# Side-chain replacements in a minibinder against Croceimicrobium cytidine deaminase

The target was cytidine deaminase from Croceimicrobium.

Target sequence: MKNIKKLEFHCELQAQSYQDLNPSEWELVQKALEARNRSHSPYSKFQVGAAVRLANQTIIQGANQENAAYPSGLCAERVALFAAGVQFPNMTFEALAVCVPDTSTNLPFPCGGCLQVMAEYEYKQQSGLELFLIYPAEELVFRAESTRHLMPFSFNESHLPE

Starting binder sequence: DARLRRYRGDMRYFLAEMRYALENGDREMFEYYAMQFILMYLVVQEYGYSREQVEDLIEEFEDLIRRYLQ

A model of the two together, with the target as the first chain:
Amino acid sequence: MKNIKKLEFHCELQAQSYQDLNPSEWELVQKALEARNRSHSPYSKFQVGAAVRLANQTIIQGANQENAAYPSGLCAERVALFAAGVQFPNMTFEALAVCVPDTSTNLPFPCGGCLQVMAEYEYKQQSGLELFLIYPAEELVFRAESTRHLMPFSFNESHLPE
Amino acid sequence: DARLRRYRGDMRYFLAEMRYALENGDREMFEYYAMQFILMYLVVQEYGYSREQVEDLIEEFEDLIRRYLQ
């Protein structure tokens, strides 16, 4: 059983202000923010942007692509990750940034399917994919070193120390 | 403080969604809004508000988590 007080969830998230990001980190954040303008979201009006930085410093953007047949849509994170995986099939992914709209009342957190896709690339490359979950309303970023650090509820299953 | 009132309002909304999800056995919705609450608490801390200023909401959250885990 986990208590929920500060990080008693054993979730290694940190909040950081935009102004405390170094230039490389800020560039990634800006690319994710910019990508929201490429969203196809006529049904929800919820524009999500994403950007993945590769080991060669290339940044690949993504934005959610909605579909009237819901299963045919794709989230911003997967658009970016799959494009990067195809264009650079043997490249390590260093960081992924994801942002919600400026006016969102929902804080940026990936759905379970997107977390599984991120974990697949972490497994393939044998290293963490750093996450920048961008909350524009407060000009904050929530950061984690790996998807393993995001899921306190997974402690109910197999993530307890072996 | 208008900022704190907004954050408290958001936290209450997340708690309401968690309670609804618990009553309907919707584990994915419960966990989603529980994470929303946690992220908002990080925002509260980032702006320097004390735990005591949201202690009532934290207690409600902990109660919902205990019920979810039983």
């Amino acid at each position: 059983m986990k208590n929920i007080k500060k990080l008693e969830f054993h979730c290694e998230l940190q909040a950081q202000s935009y102004q405390d990001l170094n230039p490389s980190e800020w560039e990634l954040v800006q690319k994710a923010l910019e990508a929201r303008n490429r969203s196809h979201s006529p049904y929800s009006k919820f524009q999500v942007g994403a950007a993945v930085r590769l080991a060669n410093q290339t940044i690949i953007q993504g934005a959610n692509q909605e579909n009237a047949a819901y299963p045919s849509g794709l989230c911003a994170e997967r658009v970016a990750l799959f494009a990067a995986g195809v264009q650079f099939p043997n490249m390590t992914f260093e960081a992924l940034a994801v942002c919600v709209p400026d006016t969102s009342t929902n804080l940026p957190f990936p759905c379970g399917g997107c977390l599984q896709v991120m974990a697949e690339y972490e497994y393939k490359q044998q290293s963490g994919l750093e996450l920048f979950l961008i909350y524009p309303a407060e000009e904050l970023v929530f950061r984690a070193e790996s998807t393993r650090h995001l899921m306190p509820f997974s402690f109910n299953e197999s993530h307890l120390p072996e | 403080d208008a900022r704190l009132r907004r954050y408290r309002g958001d936290m209450r909304y997340f708690l309401a969604e968690m309670r609804y999800a618990l009553e309907n056995g919707d584990r994915e919705m419960f966990e989603y809004y529980a994470m929303q609450f946690i992220l908002m608490y990080l925002v509260v801390q980032e702006y320097g508000y004390s735990r005591e200023q949201v202690e009532d909401l934290i207690e409600e959250f902990e109660d919902l988590i205990r019920r979810y885990l039983q």

The structures and binding outcomes described here are all predictions, with no experimental measurements behind them.

## The middle of helix 2

The first round made the replacement L39->Y in helix 2 of the starting binder, which served as the template, or best design so far. L39 had packed against the target's L107, F109 and F142. The predicted binding outlook was strongly negative, and the replacement was dropped. The variant could not be placed on the target with confidence. Tyrosine's larger ring and polar hydroxyl probably fitted poorly among these nonpolar residues.

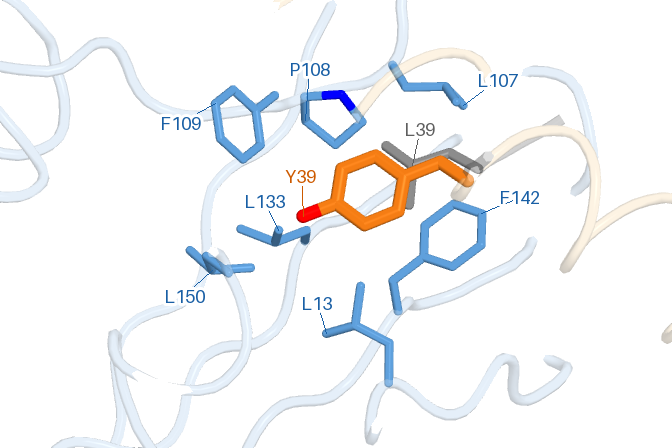
L39->Y near target L107, F109 and F142, with the old side chain gray, the new one orange and target residues blue. The close-ups each come from a single predicted structure, whose polar contacts are dashed; a bond that most other predictions lack is treated as absent in the text.

Q45->L changed a helix 2 residue that had no lasting contact with the target. The variant's computed affinity came out about even with the template's, and Q45 was retained. Leucine found no steady partner either, so its greasier side chain apparently had nothing to bury itself against.

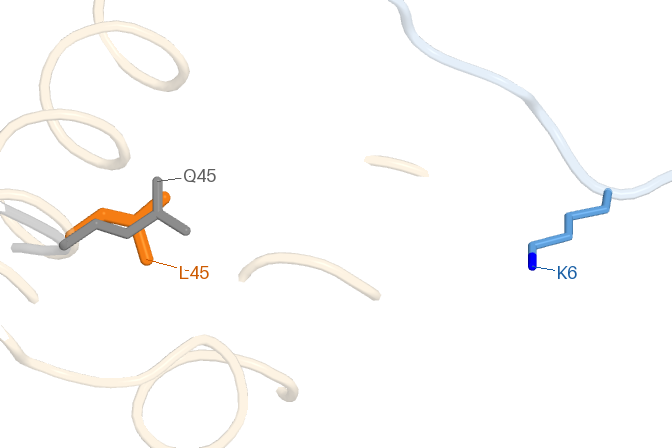
Q45->L, shown with target K6.

The next round, L42->T, altered a leucine on the same helix that rested on the target's L13 and F142. Predicted binding suffered, and the leucine stayed. No reliable bound arrangement emerged. Threonine is shorter, more polar and less favorable in a helix, so it may have left this hydrophobic patch poorly covered.

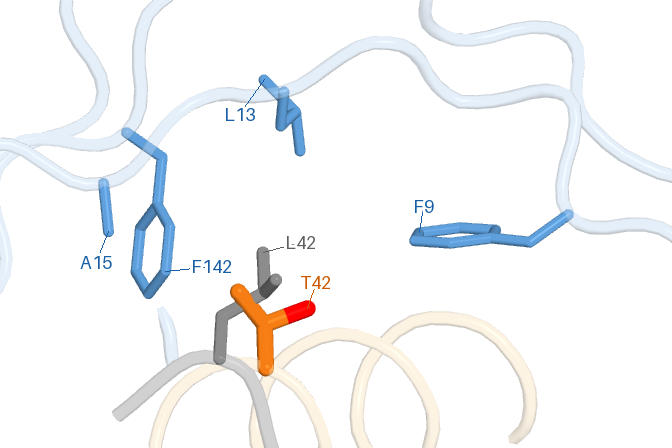
L42->T among target F9, L13, A15 and F142.

## Positions on helices 1 and 3 and the C-terminus

In helix 1, Y13->R replaced a binder tyrosine that did not consistently touch the target. The modelled outlook for binding was positive, and the variant became the template. R13 hydrogen-bonded to the target's N106 and to the backbone of T105. Elsewhere, binder L69 gained packing on target F155, while binder Y68 left target F153. Arginine's long reach and hydrogen-bond donors likely suited the polar loop at T105 and N106.

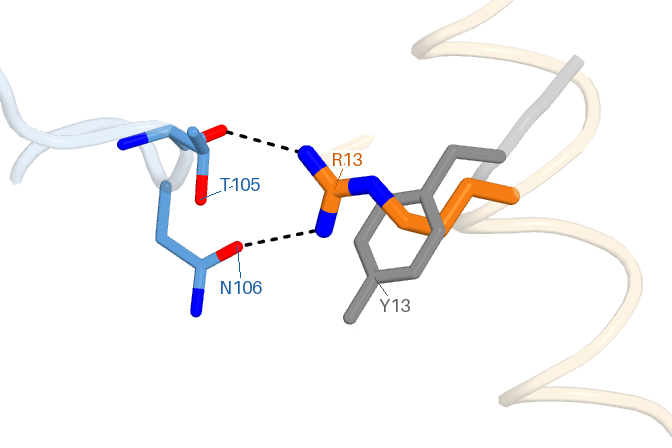
Y13->R beside target T105 and N106.

Q70->M changed the binder's last residue, which lay in a loop without a stable target contact. Predicted affinity was roughly level with the template's, so glutamine was kept. Methionine also remained unengaged, suggesting that the chain end contributed little.

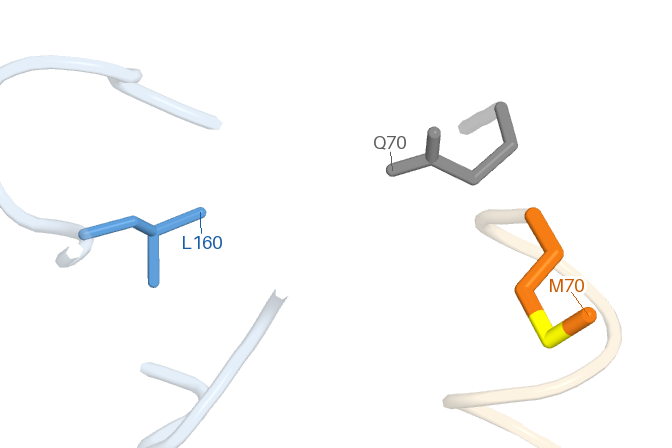
Q70->M, shown with target L160.

R51->K concerned a helix 3 arginine whose positive charge sat close to that of the target's K6. Binding was essentially unaffected in the prediction, and the template stood. K51 only grazed target L160 and P161, and binder I65 picked up target F155. Lysine preserved the charge and formed no substantial contact, which may explain the similar result.

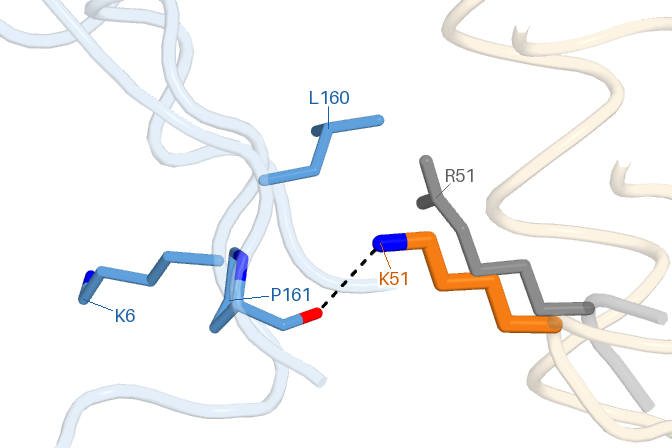
R51->K with target K6, L160 and P161.

## The hydrophobic surface around target F109 and F153

M35->W replaced a helix 2 methionine that packed on the target's F109 and P152. The computed binding outlook was favorable, and W35 joined R13 in the template. Tryptophan kept those partners, extended to target L13, L150 and F153, and hydrogen-bonded to the L150 backbone. Its broad ring probably filled this nonpolar site more completely, while the ring NH supplied a donor that methionine lacks.

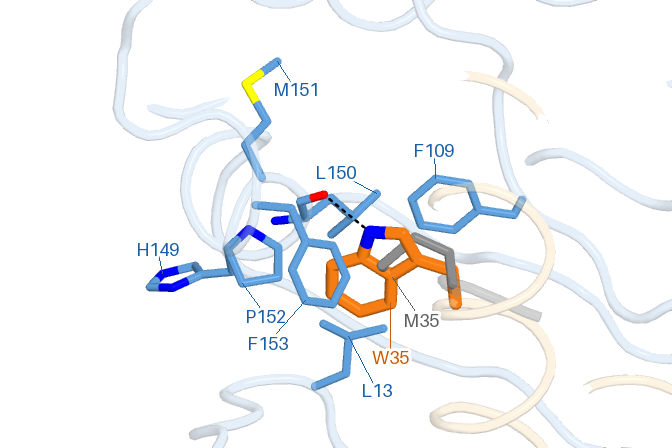
M35->W among target L13, F109, L150, P152 and F153.

On helix 3, I65->E put an acidic residue where isoleucine had touched the target's L7 and F153. Set against the template, predicted affinity came out about the same, and the replacement was not adopted. E65 kept only F153. Binder R51 gained a hydrogen bond to the target's P161 backbone, binder F61 and L69 reached target L160 and S154 respectively, and W35 lost target P152. These shifts may have offset one another.

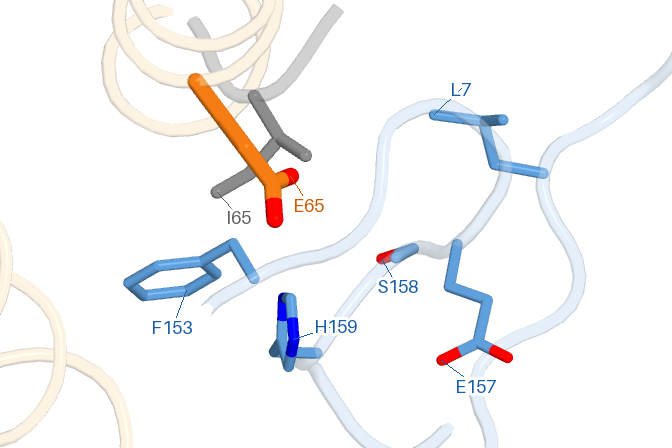
I65->E near target L7, F153 and H159.

I65->T exchanged the same isoleucine, with its contacts to target L7 and F153, for a small polar residue. Modelled binding hardly changed, and I65 remained. T65 packed on target F153 and F155, while binder W35 lost both P152 and its hydrogen bond to the L150 backbone. Position 65 seemed not to require a large hydrophobic group.

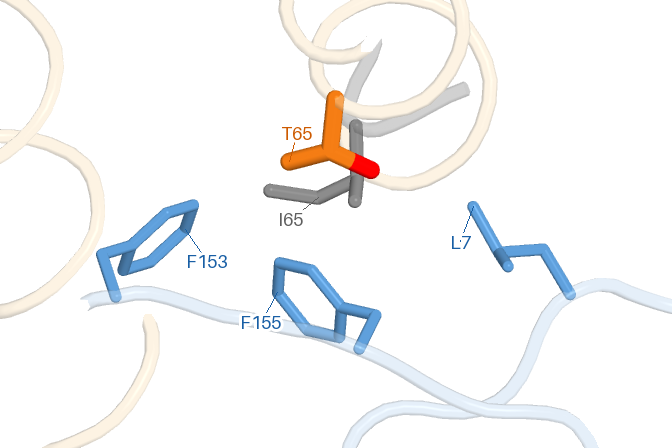
I65->T with target L7, F153 and F155.

L39->Y was then tested in the template carrying R13 and W35, where the leucine still lay against target L107, F109 and F142. The predicted outlook was sharply negative, and L39 was kept. Once more, no trustworthy complex was obtained. The same result in two backgrounds supported the inference that this site had little room for a bulky, hydroxyl-bearing ring.

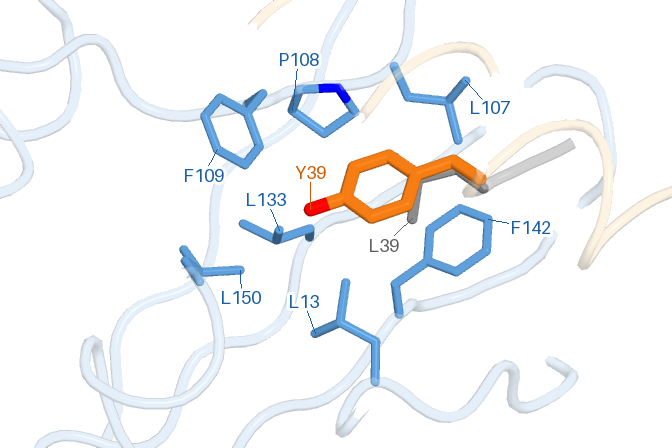
L39->Y surrounded by target L107, P108, F109, F142 and L150.

I65->V shortened the helix 3 isoleucine that contacted target L7 and F153. Computed affinity was on a par with the template's, which was left unchanged. V65 held L7 and traded F153 for F155, and binder W35 lost target P152. Since acidic, polar and small nonpolar residues fared alike, position 65 was probably a permissive edge of the interface.

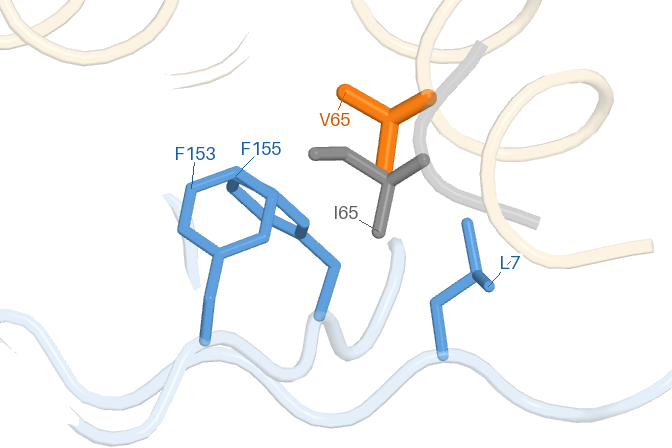
I65->V with target L7, F153 and F155.

W35->R replaced the tryptophan that spanned the target's L13, F109, L150, P152 and F153 and bonded to the L150 backbone. Predicted binding suffered severely, and tryptophan was retained. R35 touched only F109 and P152. Methionine had had these same partners, so lost packing was probably only part of the cost, with the rest coming from a charge placed in nonpolar surroundings.

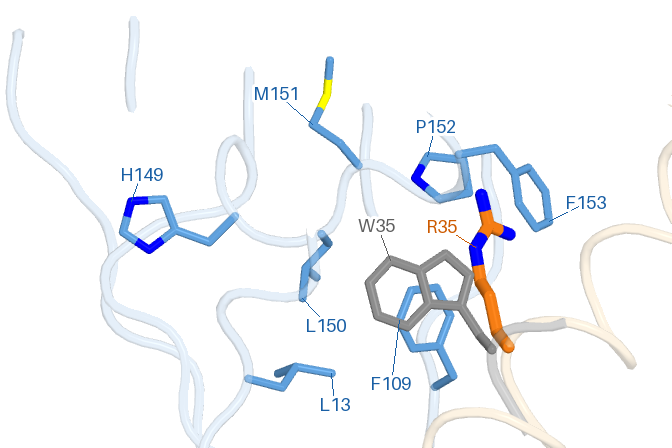
W35->R among target L13, F109, L150, P152 and F153.

## The start of helix 2

E31->I changed a binder glutamate that leaned on the target's F153. The modelled binding outlook was neutral, and the replacement was set aside. I31 also packed on F153, while binder W35 lost target P152. The contact apparently needed only some side-chain carbon, which either residue could supply.

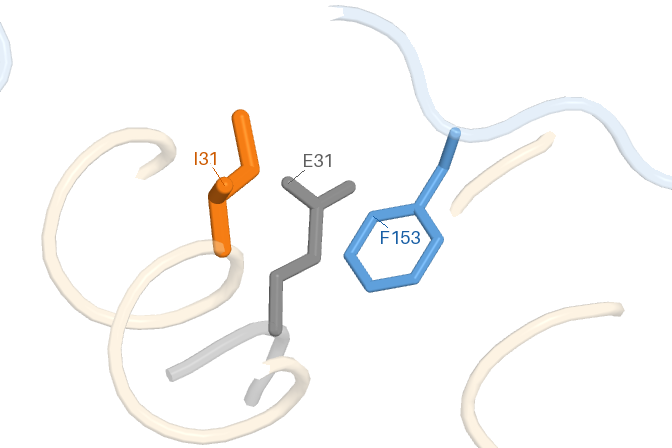
E31->I beside target F153.

One helical turn along, A34->K lengthened another binder residue touching target F153. Predicted affinity came out close to the template's, so alanine stayed. K34 preserved the contact, and W35 again lost P152. Lysine's carbon chain could plausibly lie against the ring while its charge stayed in solvent.

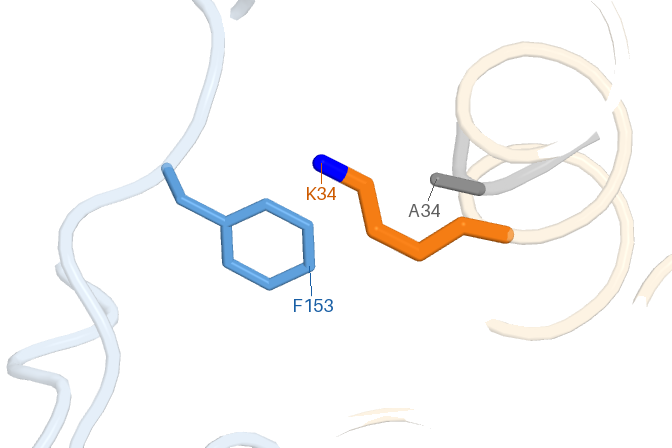
A34->K beside target F153.

Y32->F removed the hydroxyl from a binder tyrosine that hydrogen-bonded to target N106 and packed on F109. Computed binding was little affected, and Y32 was kept. F32 maintained the packing without the hydrogen bond, which therefore seemed dispensable. W35's contact with target P152 also disappeared, as it had in several other neutral rounds, suggesting that it too was marginal.

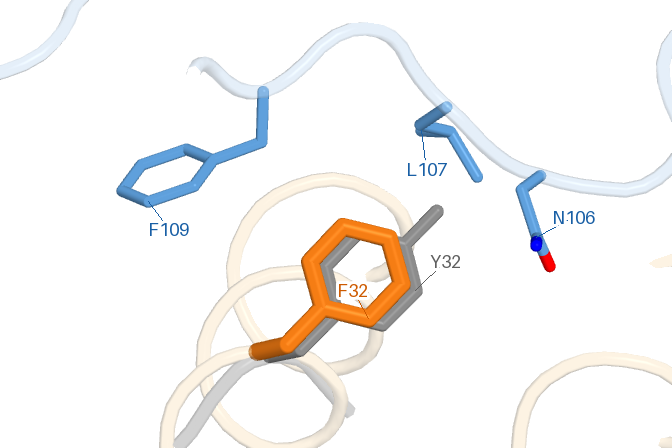
Y32->F with target N106, L107 and F109.

## The margins near target E138 and L7

Toward the end of helix 2, Y47->R replaced a tyrosine that packed on and hydrogen-bonded to the target's E138. The predicted outlook for binding was positive, and R47 entered the template. It formed a salt bridge with E138, hydrogen-bonded to that residue's backbone and packed on target L140. Binder R6 lost its own salt bridge to E138. The gain thus probably reflected a better-placed cation that engaged both side chain and backbone.

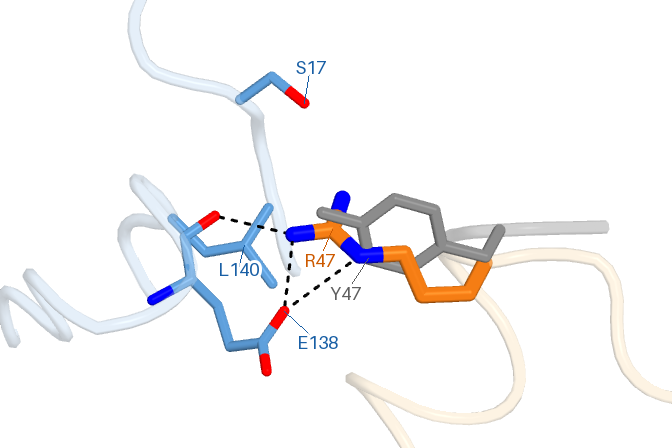
Y47->R with target S17, E138 and L140.

E62->D shortened a helix 3 glutamate that rested on the target's L7. Modelled affinity came out about even with the template's, and E62 remained. D62 had no persistent target contact. Binder I65 also lost target L7, I38 lost target F153, and W35 lost its hydrogen bond to L150, while binder E46 came near the like-charged target D20. The contacts did not explain why these changes cost so little.

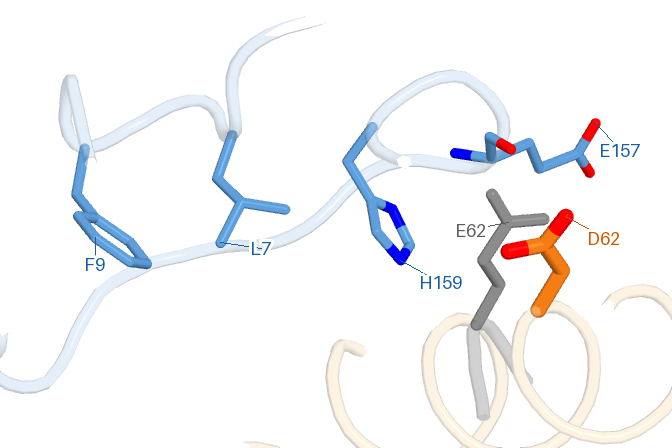
E62->D near target L7, F9, E157 and H159.

## The resulting interface

The best design carried Y13->R/M35->W/Y47->R. It was predicted to bind far better than the starting design, and its interface was modelled with confidence.

Final binder sequence: DARLRRYRGDMRRFLAEMRYALENGDREMFEYYAWQFILMYLVVQERGYSREQVEDLIEEFEDLIRRYLQ

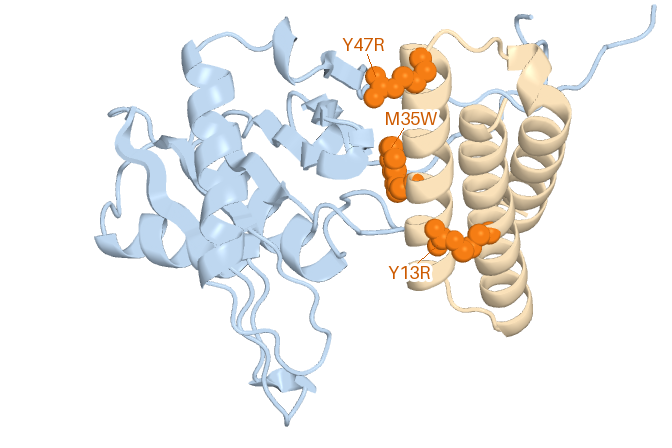
The whole final complex, with the target pale blue, the binder pale orange and side chains that differ from the start as orange spheres.

The predictions favored a hydrophobic center on binder helix 2. Tryptophan was preferred at position 35, where it covered target L13, F109 and L150 and bonded to the L150 backbone. Leucine was preferred at 39, against target L107, F109 and F142, and at 42, against target L13 and F142. Binder F14, Q36, I38, M40, V43 and F61 added to the modelled packing, although none was varied.

On either side of this center, the predictions favored arginine: at binder position 13 for the target's T105 and N106, and at 47 for its E138. Binder positions 31, 32, 34, 45, 51, 62, 65 and 70 tolerated the replacements tried, without a clear gain. The changes to avoid, on the computed evidence, all lay in the center: a charged arginine at 35, a bulky tyrosine at 39 and a short, polar threonine at 42.